# Fitting a helical minibinder to a bacterial ATPase F subunit

A phenylalanine projected from one of the target's helices into the middle of the binding site, with a neighbouring glycine on one side and a sheet of hydrophobic strands on the other. The target was the F subunit of a bacterial vacuolar H+-transporting two-sector ATPase, and the binder was a three-helix protein of 71 residues. All structures and binding effects here were computed, and only experiments could confirm them.

Target sequence: MKFFAIGDETMVAGFNLVGVDGIVVEGADDALEALDKALNSKDVGIVIVSERIASQIQERIEEYTFTHTFPLIIEVPDRTGPVEGRTSIRDLVRSAVGFNV

Starting binder: SPEVREAERIVDALEEMIRNSGNMSPAERRKAIAAGIREFLEAYQEAVESGDPGAIEEFAALLERLMRLLQ

Computed backbone of the complex, before any changes:
């Protein structure tokens, strides 16, 4: 079985580092498409969705979870969300190399 | 690294829970597995923030172990 990531660029890039495929999405429409692709994949047993994106497609996730056991849909904190106590990967790179954005 | 040790404890706990889950309903078992996977993934996200390549490599090994447990 495999994992599949749906979220922002930072989240997907982070999971790509360990061989987890993913799709970068910005809102509900592309998130629904990415979710459908992941759920129709034979090899995917775990779908990782950022909490920000999941909140925008919550009804579809709930509908799916009510009718299906697998794949599991796991919601994780969005690294670019309103929780500002943590530094994103992009910010770490920016700080380390002195980029001014 | 603290993130890798936390992740290893999470995978160990998942293995023990799966081994001992005969008394759990299927729904309870799935919820416990999902919660453990979420905690593992959060620990991974923290390791990526740290920028430690050794931690990321150790997480890849733990992820492979986790995938085997869930088969």
């Amino acid at each position: 079985m495999k994992f599949f990531a749906i979220g922002d660029e930072t989240m997907v890039a982070g999971f790509n580092l360990v061989g987890v495929d993913g799709i970068v999405v910005e809102g509900a429409d592309d998130a629904l498409e990415a979710l459908d692709k992941a759920l129709n994949s034979k090899d995917v047993g775990i779908v990782i969705v950022s909490e920000r994106i999941a909140s925008q497609i919550q009804e579809r996730i709930e509908e799916y979870t009510f009718t299906h056991t697998f794949p599991l849909i796991i919601e994780v904190p969005d690294r670019t969300g309103p929780v500002e106590g943590r530094t994103s990967i992009r910010d770490l790179v920016r700080s380390a190399v002195g980029f001014n954005v | 690294s603290p993130e890798v040790r936390e992740a290893e404890r999470i995978v160990d706990a998942l293995e023990e829970m799966i081994r001992n889950s005969g008394n759990m309903s299927p729904a309870e078992r799935r919820k416990a597995i999902a919660a453990g996977i979420r905690e593992f993934l959060e620990a991974y996200q923290e390791a990526v923030e740290s920028g430690d390549p050794g931690a990321i490599e150790e997480f890849a090994a733990l992820l492979e172990r986790l995938m085997r447990l869930l088969q």

At the start, the binder's second helix ran across the site, placing Leu41 among target Phe3, Phe15, Ile48, Ile74 and Val76. Its third helix lay against target Met1, Phe3, Leu17 and Val18. Each round made one or more replacements in the parent, meaning the best design up to that point, and was judged against it.

## The hydrophobic face and its borders

Round 1 tried R38I/A60Y/L66Y, which was predicted to bind far worse. In the parent, binder Arg38 rested on target Ile74, binder Ala60 met target Val18, and binder Leu66 grazed target Phe3. The variant could not be placed reliably, so its contacts were unknown. A tyrosine may have been too bulky for an alanine's space, but no single replacement could be blamed.

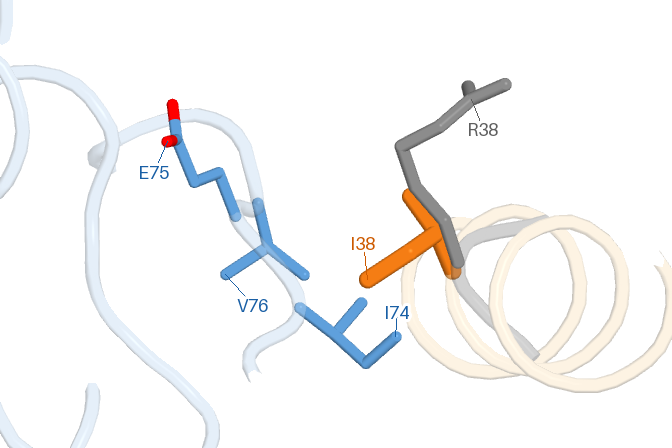
R38I overlaid on the parent's pose, with the old side chain in gray, the new one in orange, and target Ile74, Glu75 and Val76 in blue. The close-ups each come from a single predicted structure, whose polar contacts are dashed; the text counts only contacts that most of the models share.

In round 2, E16I left predicted binding about the same. Glu16, on the binder's first helix, had no lasting contact, and the isoleucine only brushed target Val93, while binder Ile56 came away from target Leu17. So glancing a hydrophobic contact probably had little to offer, and the parent stayed.

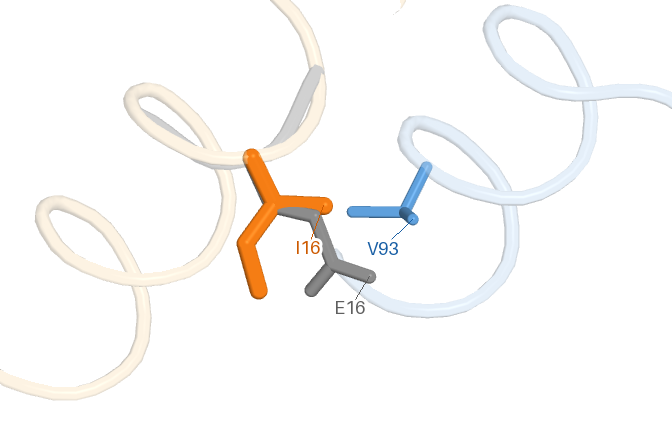
E16I on the binder, shown with target Val93.

Round 3, Q45K/A60S/M67L, brought a predicted loss. Binder Gln45, Ala60 and Met67 had lain against target Val76, Val18 and Phe3, respectively, and no dependable arrangement emerged for the variant. A lysine near the target's arginine-bearing loop or a polar serine against a valine could have been unfavorable, but both explanations remained guesses.

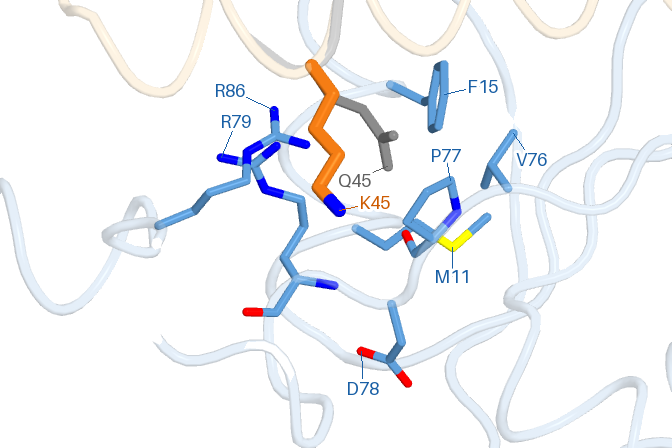
Q45K overlaid on the parent's pose, near target Phe15, Val76, Pro77, Arg79 and Arg86.

E42Q/E46Y/L70A gave a large predicted loss in round 4. Binder Glu42 had touched target Pro77, binder Glu46 had formed a salt bridge with target Arg86, and binder Leu70 had covered target Met1. The replacements removed negative charges and shortened a hydrophobic side chain together, and the modelled complex was too uncertain to show which mattered.

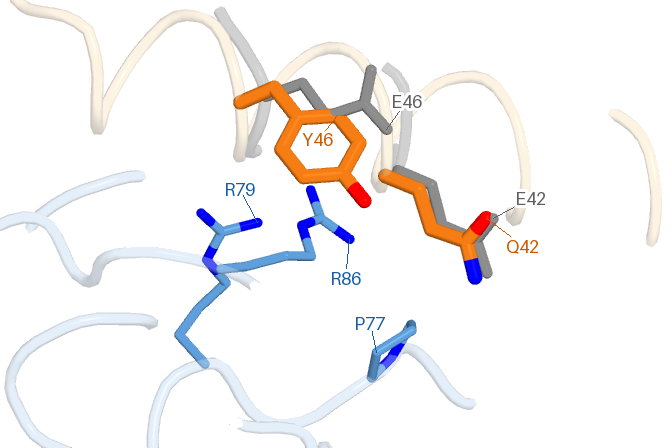
E42Q/E46Y overlaid on the parent's pose beside target Pro77, Arg79 and Arg86.

Round 5 made the single replacement L63F and was predicted to bind far better. Leu63, on the binder's third helix, had contacted target Phe3 and Val18. The phenylalanine kept both and reached target Phe15 and Val20 as well, while the binder shifted and its Leu66 settled onto target Phe3. The broad aromatic ring probably filled this nonpolar hollow more completely than leucine had. This design became the parent.

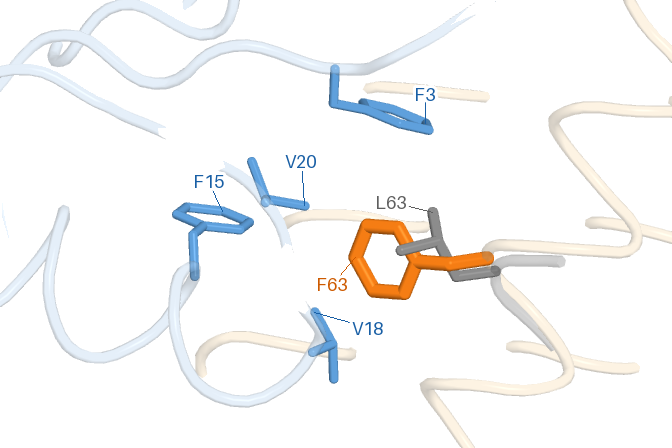
L63F among target Phe3, Phe15, Val18 and Val20.

## The target's helix and the nearby loop

With V48K, round 6 produced a large predicted loss. Val48, on the binder's second helix, had lightly touched target Gly14 and Leu17. The lysine lay over that glycine and hydrogen-bonded to the backbone of target Thr10, but binder Leu41 lost target Phe3 and binder Gln45 lost target Arg79. The new bond apparently did not repay the cost of fitting a long, charged side chain here.

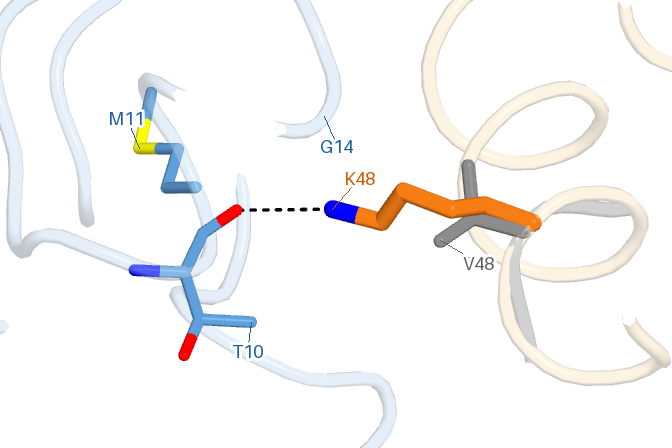
V48K beside target Thr10, Met11 and Gly14.

Q45D, in round 7, was predicted to bind far worse. Binder Gln45 had leaned on target Val76 and Arg79 and hydrogen-bonded to the backbone of target Pro77. Aspartate exchanged these contacts for a salt bridge with that arginine, and the binder moved, parting its Leu41 from target Phe3. Being shorter and unable to donate a hydrogen bond, aspartate was likely a poor substitute despite the charge pairing.

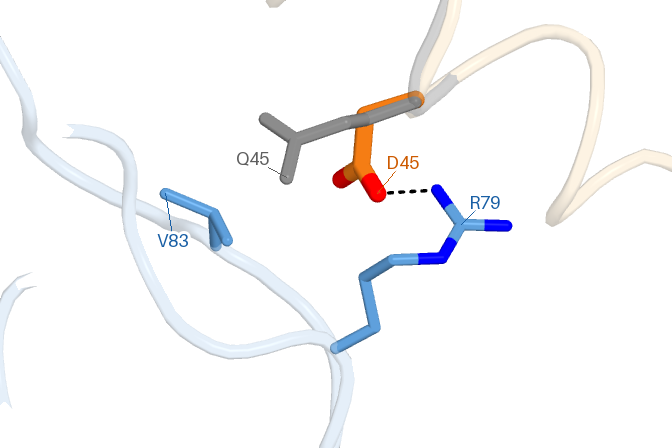
Q45D with target Arg79 and Val83.

Round 8 combined Y44W/I56W/A60M, and the result was a large predicted loss. Binder Tyr44 had covered target Gly14, Phe15 and Val18 and hydrogen-bonded to the glycine's backbone, while binder Ile56 and Ala60 met target Leu17 and Val18. Every replacement added bulk against the same target helix, which made crowding plausible, though there was no trustworthy structure in which to check it.

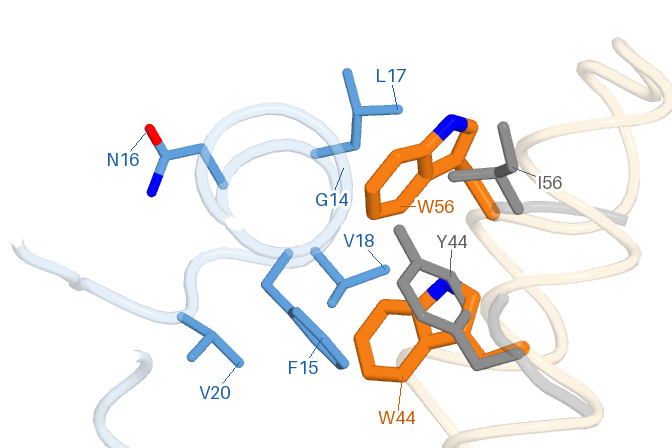
Y44W/I56W overlaid on the parent's pose along target Gly14, Phe15, Leu17 and Val18.

In round 9, Y44V alone was predicted to bind far worse. The valine still touched target Phe15 and Val18 but lost both the packing and the hydrogen bond at target Gly14. The binder shifted, and although it picked up contacts elsewhere, its Ala60 left target Val18. Glycine leaves its backbone unusually accessible, and a side chain able to reach and bond to it seemed to matter.

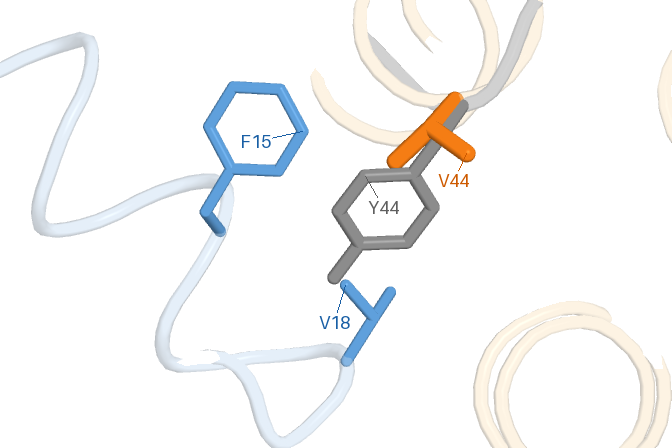
Y44V facing target Phe15 and Val18.

## Polar contacts around the core

Round 10 introduced I33K, with no appreciable change in predicted binding. Ile33, on the binder's second helix, had only skimmed target Leu72, whereas lysine lay against it. The binder repositioned, bringing its Ala13 and Leu14 to target Ile89 and its Met24 to target Ala96, while its Gln45 packing and Glu49 salt bridge at target Arg79 disappeared. These changes may have cancelled out, and the replacement was not kept.

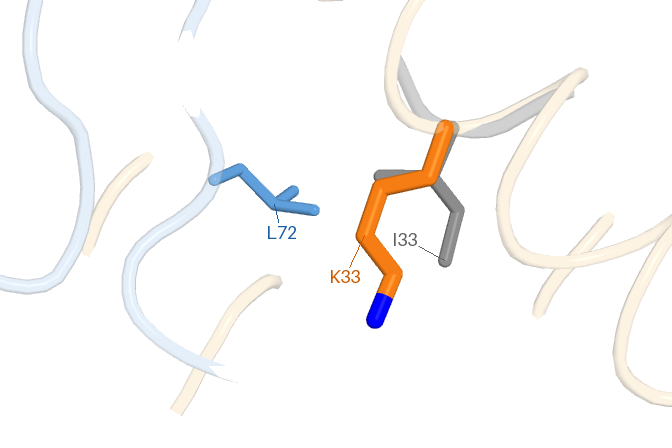
I33K next to target Leu72.

A35Q/Y44H/M67A, in round 11, was predicted to bind about as well as the parent, which remained in place. Binder position 35 had no stable contact either way. Binder Ala67 only grazed target Met1 and Phe3, where methionine had pressed on the phenylalanine. Binder His44 preserved the hydrogen bond to target Gly14 and still met target Phe15 and Val18, which supported the idea that this bond was what valine had lacked. Binder Leu41 also lost target Phe3 here, so that separation alone was unlikely to explain rounds 6 and 7.

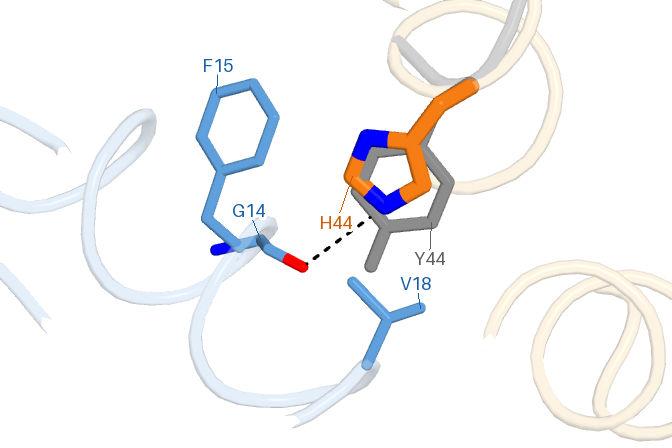
Y44H with target Gly14, Phe15 and Val18.

Predicted binding was essentially unchanged by E49A in round 12, and the parent was retained. Glu49, near the end of the binder's second helix, had formed salt bridges with target Arg79 and Arg86. Alanine made no lasting contact, and binder Gln45 slipped off target Arg79. Exposed charge pairs compete with water, which may be why these were dispensable.

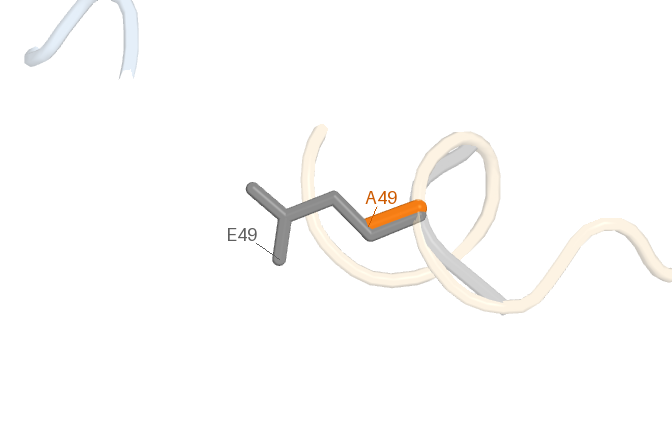
E49A on the binder, with no target residue near enough to be drawn.

Round 13 tested R30Q/A35Q/E42I and yielded a predicted gain. Binder Gln30 kept the arginine's contacts with target Thr69 and Leu72 and added a hydrogen bond to the threonine's backbone. Binder Ile42 sat on target Pro77 as glutamate had, offering the ring a more hydrophobic partner, while binder Gln35 had no regular partner. The binder also shifted, its Gln45 leaving target Arg79 and meeting target Phe15. Either the new bond or the nonpolar packing could have helped, but their effects were not separated. All three replacements passed into the new parent.

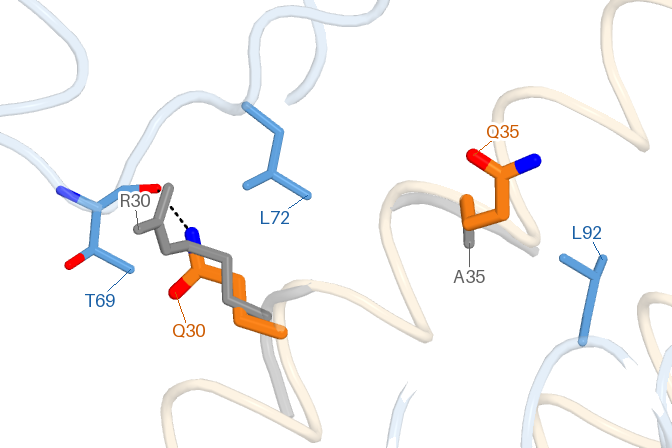
R30Q/A35Q shown with target Thr69, Leu72 and Leu92.

## The target's strands and C-terminal helix

In round 14, A13L made no real difference to predicted binding. Ala13, on the binder's first helix, had no persistent contact, and leucine reached target Ile89. Binder Met24 and Lys31 also met target Ala96 and Leu92, and binder Gln35 hydrogen-bonded to the backbone of target Thr87. The contacts did not explain why this wider interface brought no benefit, and the parent kept its alanine.

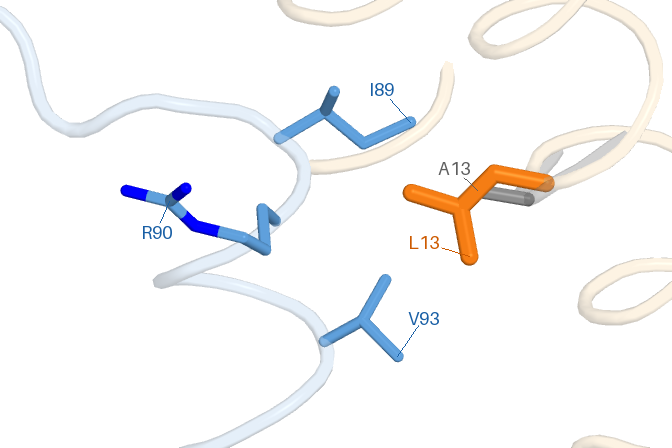
A13L near target Ile89, Arg90 and Val93.

A32M/Q45Y/L70W led to a large predicted loss in round 15. Binder position 32 stayed out of steady contact. Binder Tyr45 retained glutamine's contacts, including the backbone bond to target Pro77, and binder Trp70 spread beyond target Met1 to Gly45, Phe70 and Leu72. However, the binder moved, lifting its Ile42 from target Pro77 and its Val48 from target Leu17. The larger rings may have gained their contacts at the expense of the overall fit.

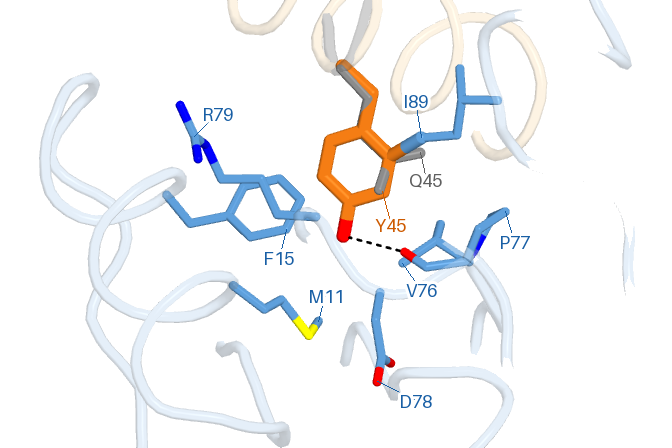
Q45Y amid target residues including Phe15, Val76 and Pro77.

Round 16 tried R38I by itself, and it was predicted to bind far worse. In this parent, binder Arg38 lay along target Ile74, formed a salt bridge with target Glu51 and hydrogen-bonded to the backbone of target Glu75. Isoleucine kept only the packing. As the binder shifted, its Leu41 lost target Phe3 and Ile74 and its Gln45 lost target Phe15, and a new bridge from binder Glu49 to target Arg86 did not compensate. The arginine's polar tip probably held the second helix in position over the core.

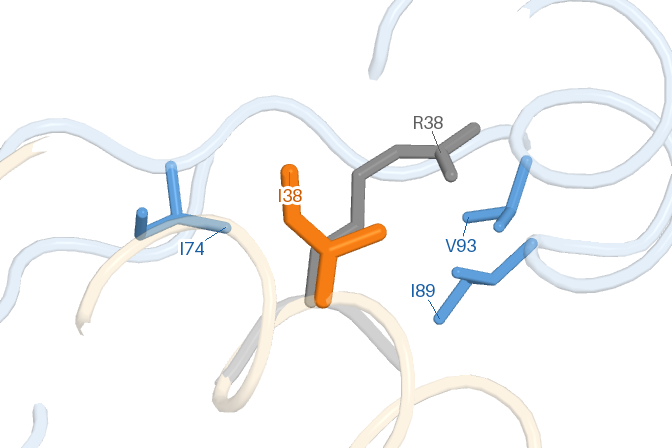
R38I with target Ile74, Ile89 and Val93.

For A34V/Q35L/Q71D, in round 17, the prediction was roughly level with the parent. Binder Val34 rested on target Leu72 and Ile74, where alanine had merely brushed the latter, and binder Leu35 found target Leu92. The binder's terminal residue hardly touched target Met1 in either form. Further contacts appeared at the rim, but binder Gln30 lost its hold on target Thr69, perhaps offsetting them. None of these replacements was carried forward.

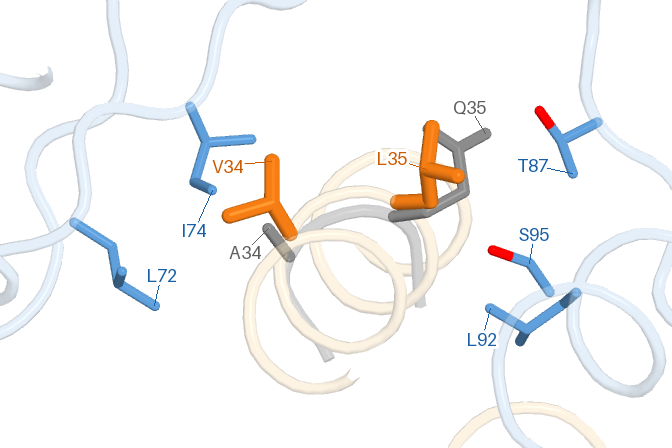
A34V/Q35L near target Leu72, Ile74 and Leu92.

Round 18 made I10L/E46P/L66N, for a large predicted loss. Binder position 10 had no steady partner before or after. Binder Pro46 gave up glutamate's contact with target Thr80, and binder Asn66 scarcely reached target Phe3, which leucine had covered. Binder Gln45 also left target Phe15 and Val76, and binder Val48 left target Leu17. Proline may have distorted the second helix, and asparagine may have been too polar for its aromatic neighbour, but neither was tested alone.

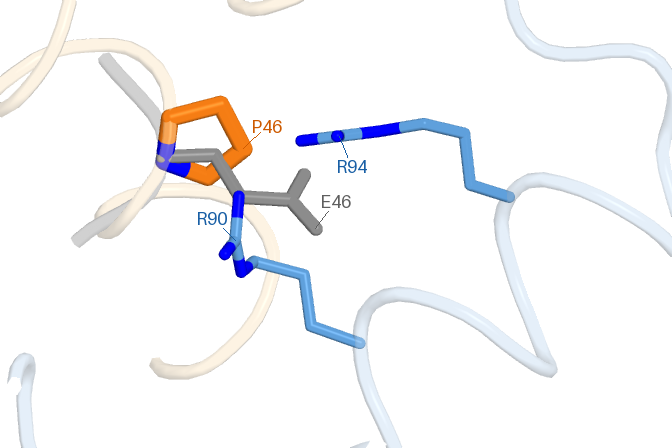
E46P shown with target Arg90 and Arg94.

Q35A/R38Y/F63Y, in round 19, was predicted to bind far worse. Binder Gln35 had lacked a regular contact, but binder Arg38 had engaged target Glu51, Ile74 and Glu75, and binder Phe63 had occupied the nonpolar hollow. The variant had no convincing placement. Tyrosine could not reproduce arginine's charge at position 38 and would bring a hydroxyl among hydrophobic residues at position 63, so either might have contributed.

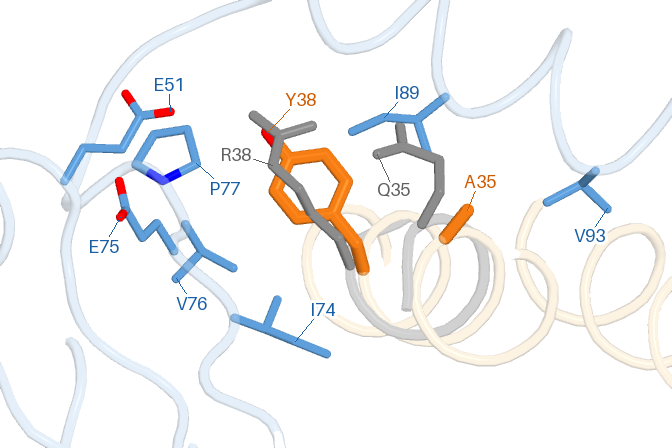
Q35A/R38Y with target residues including Glu51, Ile74 and Glu75.

## The interface as a whole

The best design was the one from round 13, which carried R30Q/A35Q/E42I/L63F. It was predicted to bind far better than the starting binder, and its interface was modelled with confidence.

Final binder: SPEVREAERIVDALEEMIRNSGNMSPAERQKAIAQGIREFLIAYQEAVESGDPGAIEEFAALFERLMRLLQ

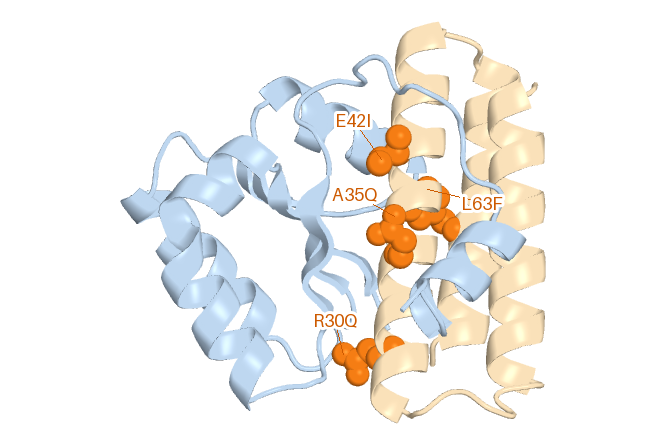
The whole final complex, with the target in pale blue, the binder in pale orange and the side chains that differ from the start as orange spheres.

The predictions favored a closely fitted hydrophobic core, with binder Leu41 between the target's strands and helix, and phenylalanine at binder position 63 against target Phe3, Phe15, Val18 and Val20. That phenylalanine was the only replacement to give a predicted gain on its own.

Around the core, they favored side chains that both packed and bonded to the target's backbone. On the binder, this meant arginine at 38 for target Glu75 and the charge of target Glu51, tyrosine or possibly histidine at 44 for target Gly14, and glutamine at 45 for target Pro77. Binder Gln30 and Ile42 were favored only as part of a group. Extra contacts with the target's C-terminal helix made little predicted difference, as did the salt bridges of binder Glu49.

The clearest things to avoid in the binder, by these predictions, were isoleucine at 38, valine at 44, aspartate at 45 and lysine at 48. Combined replacements argued more tentatively against added bulk at 60, proline within the second helix, and polar groups facing target Phe3.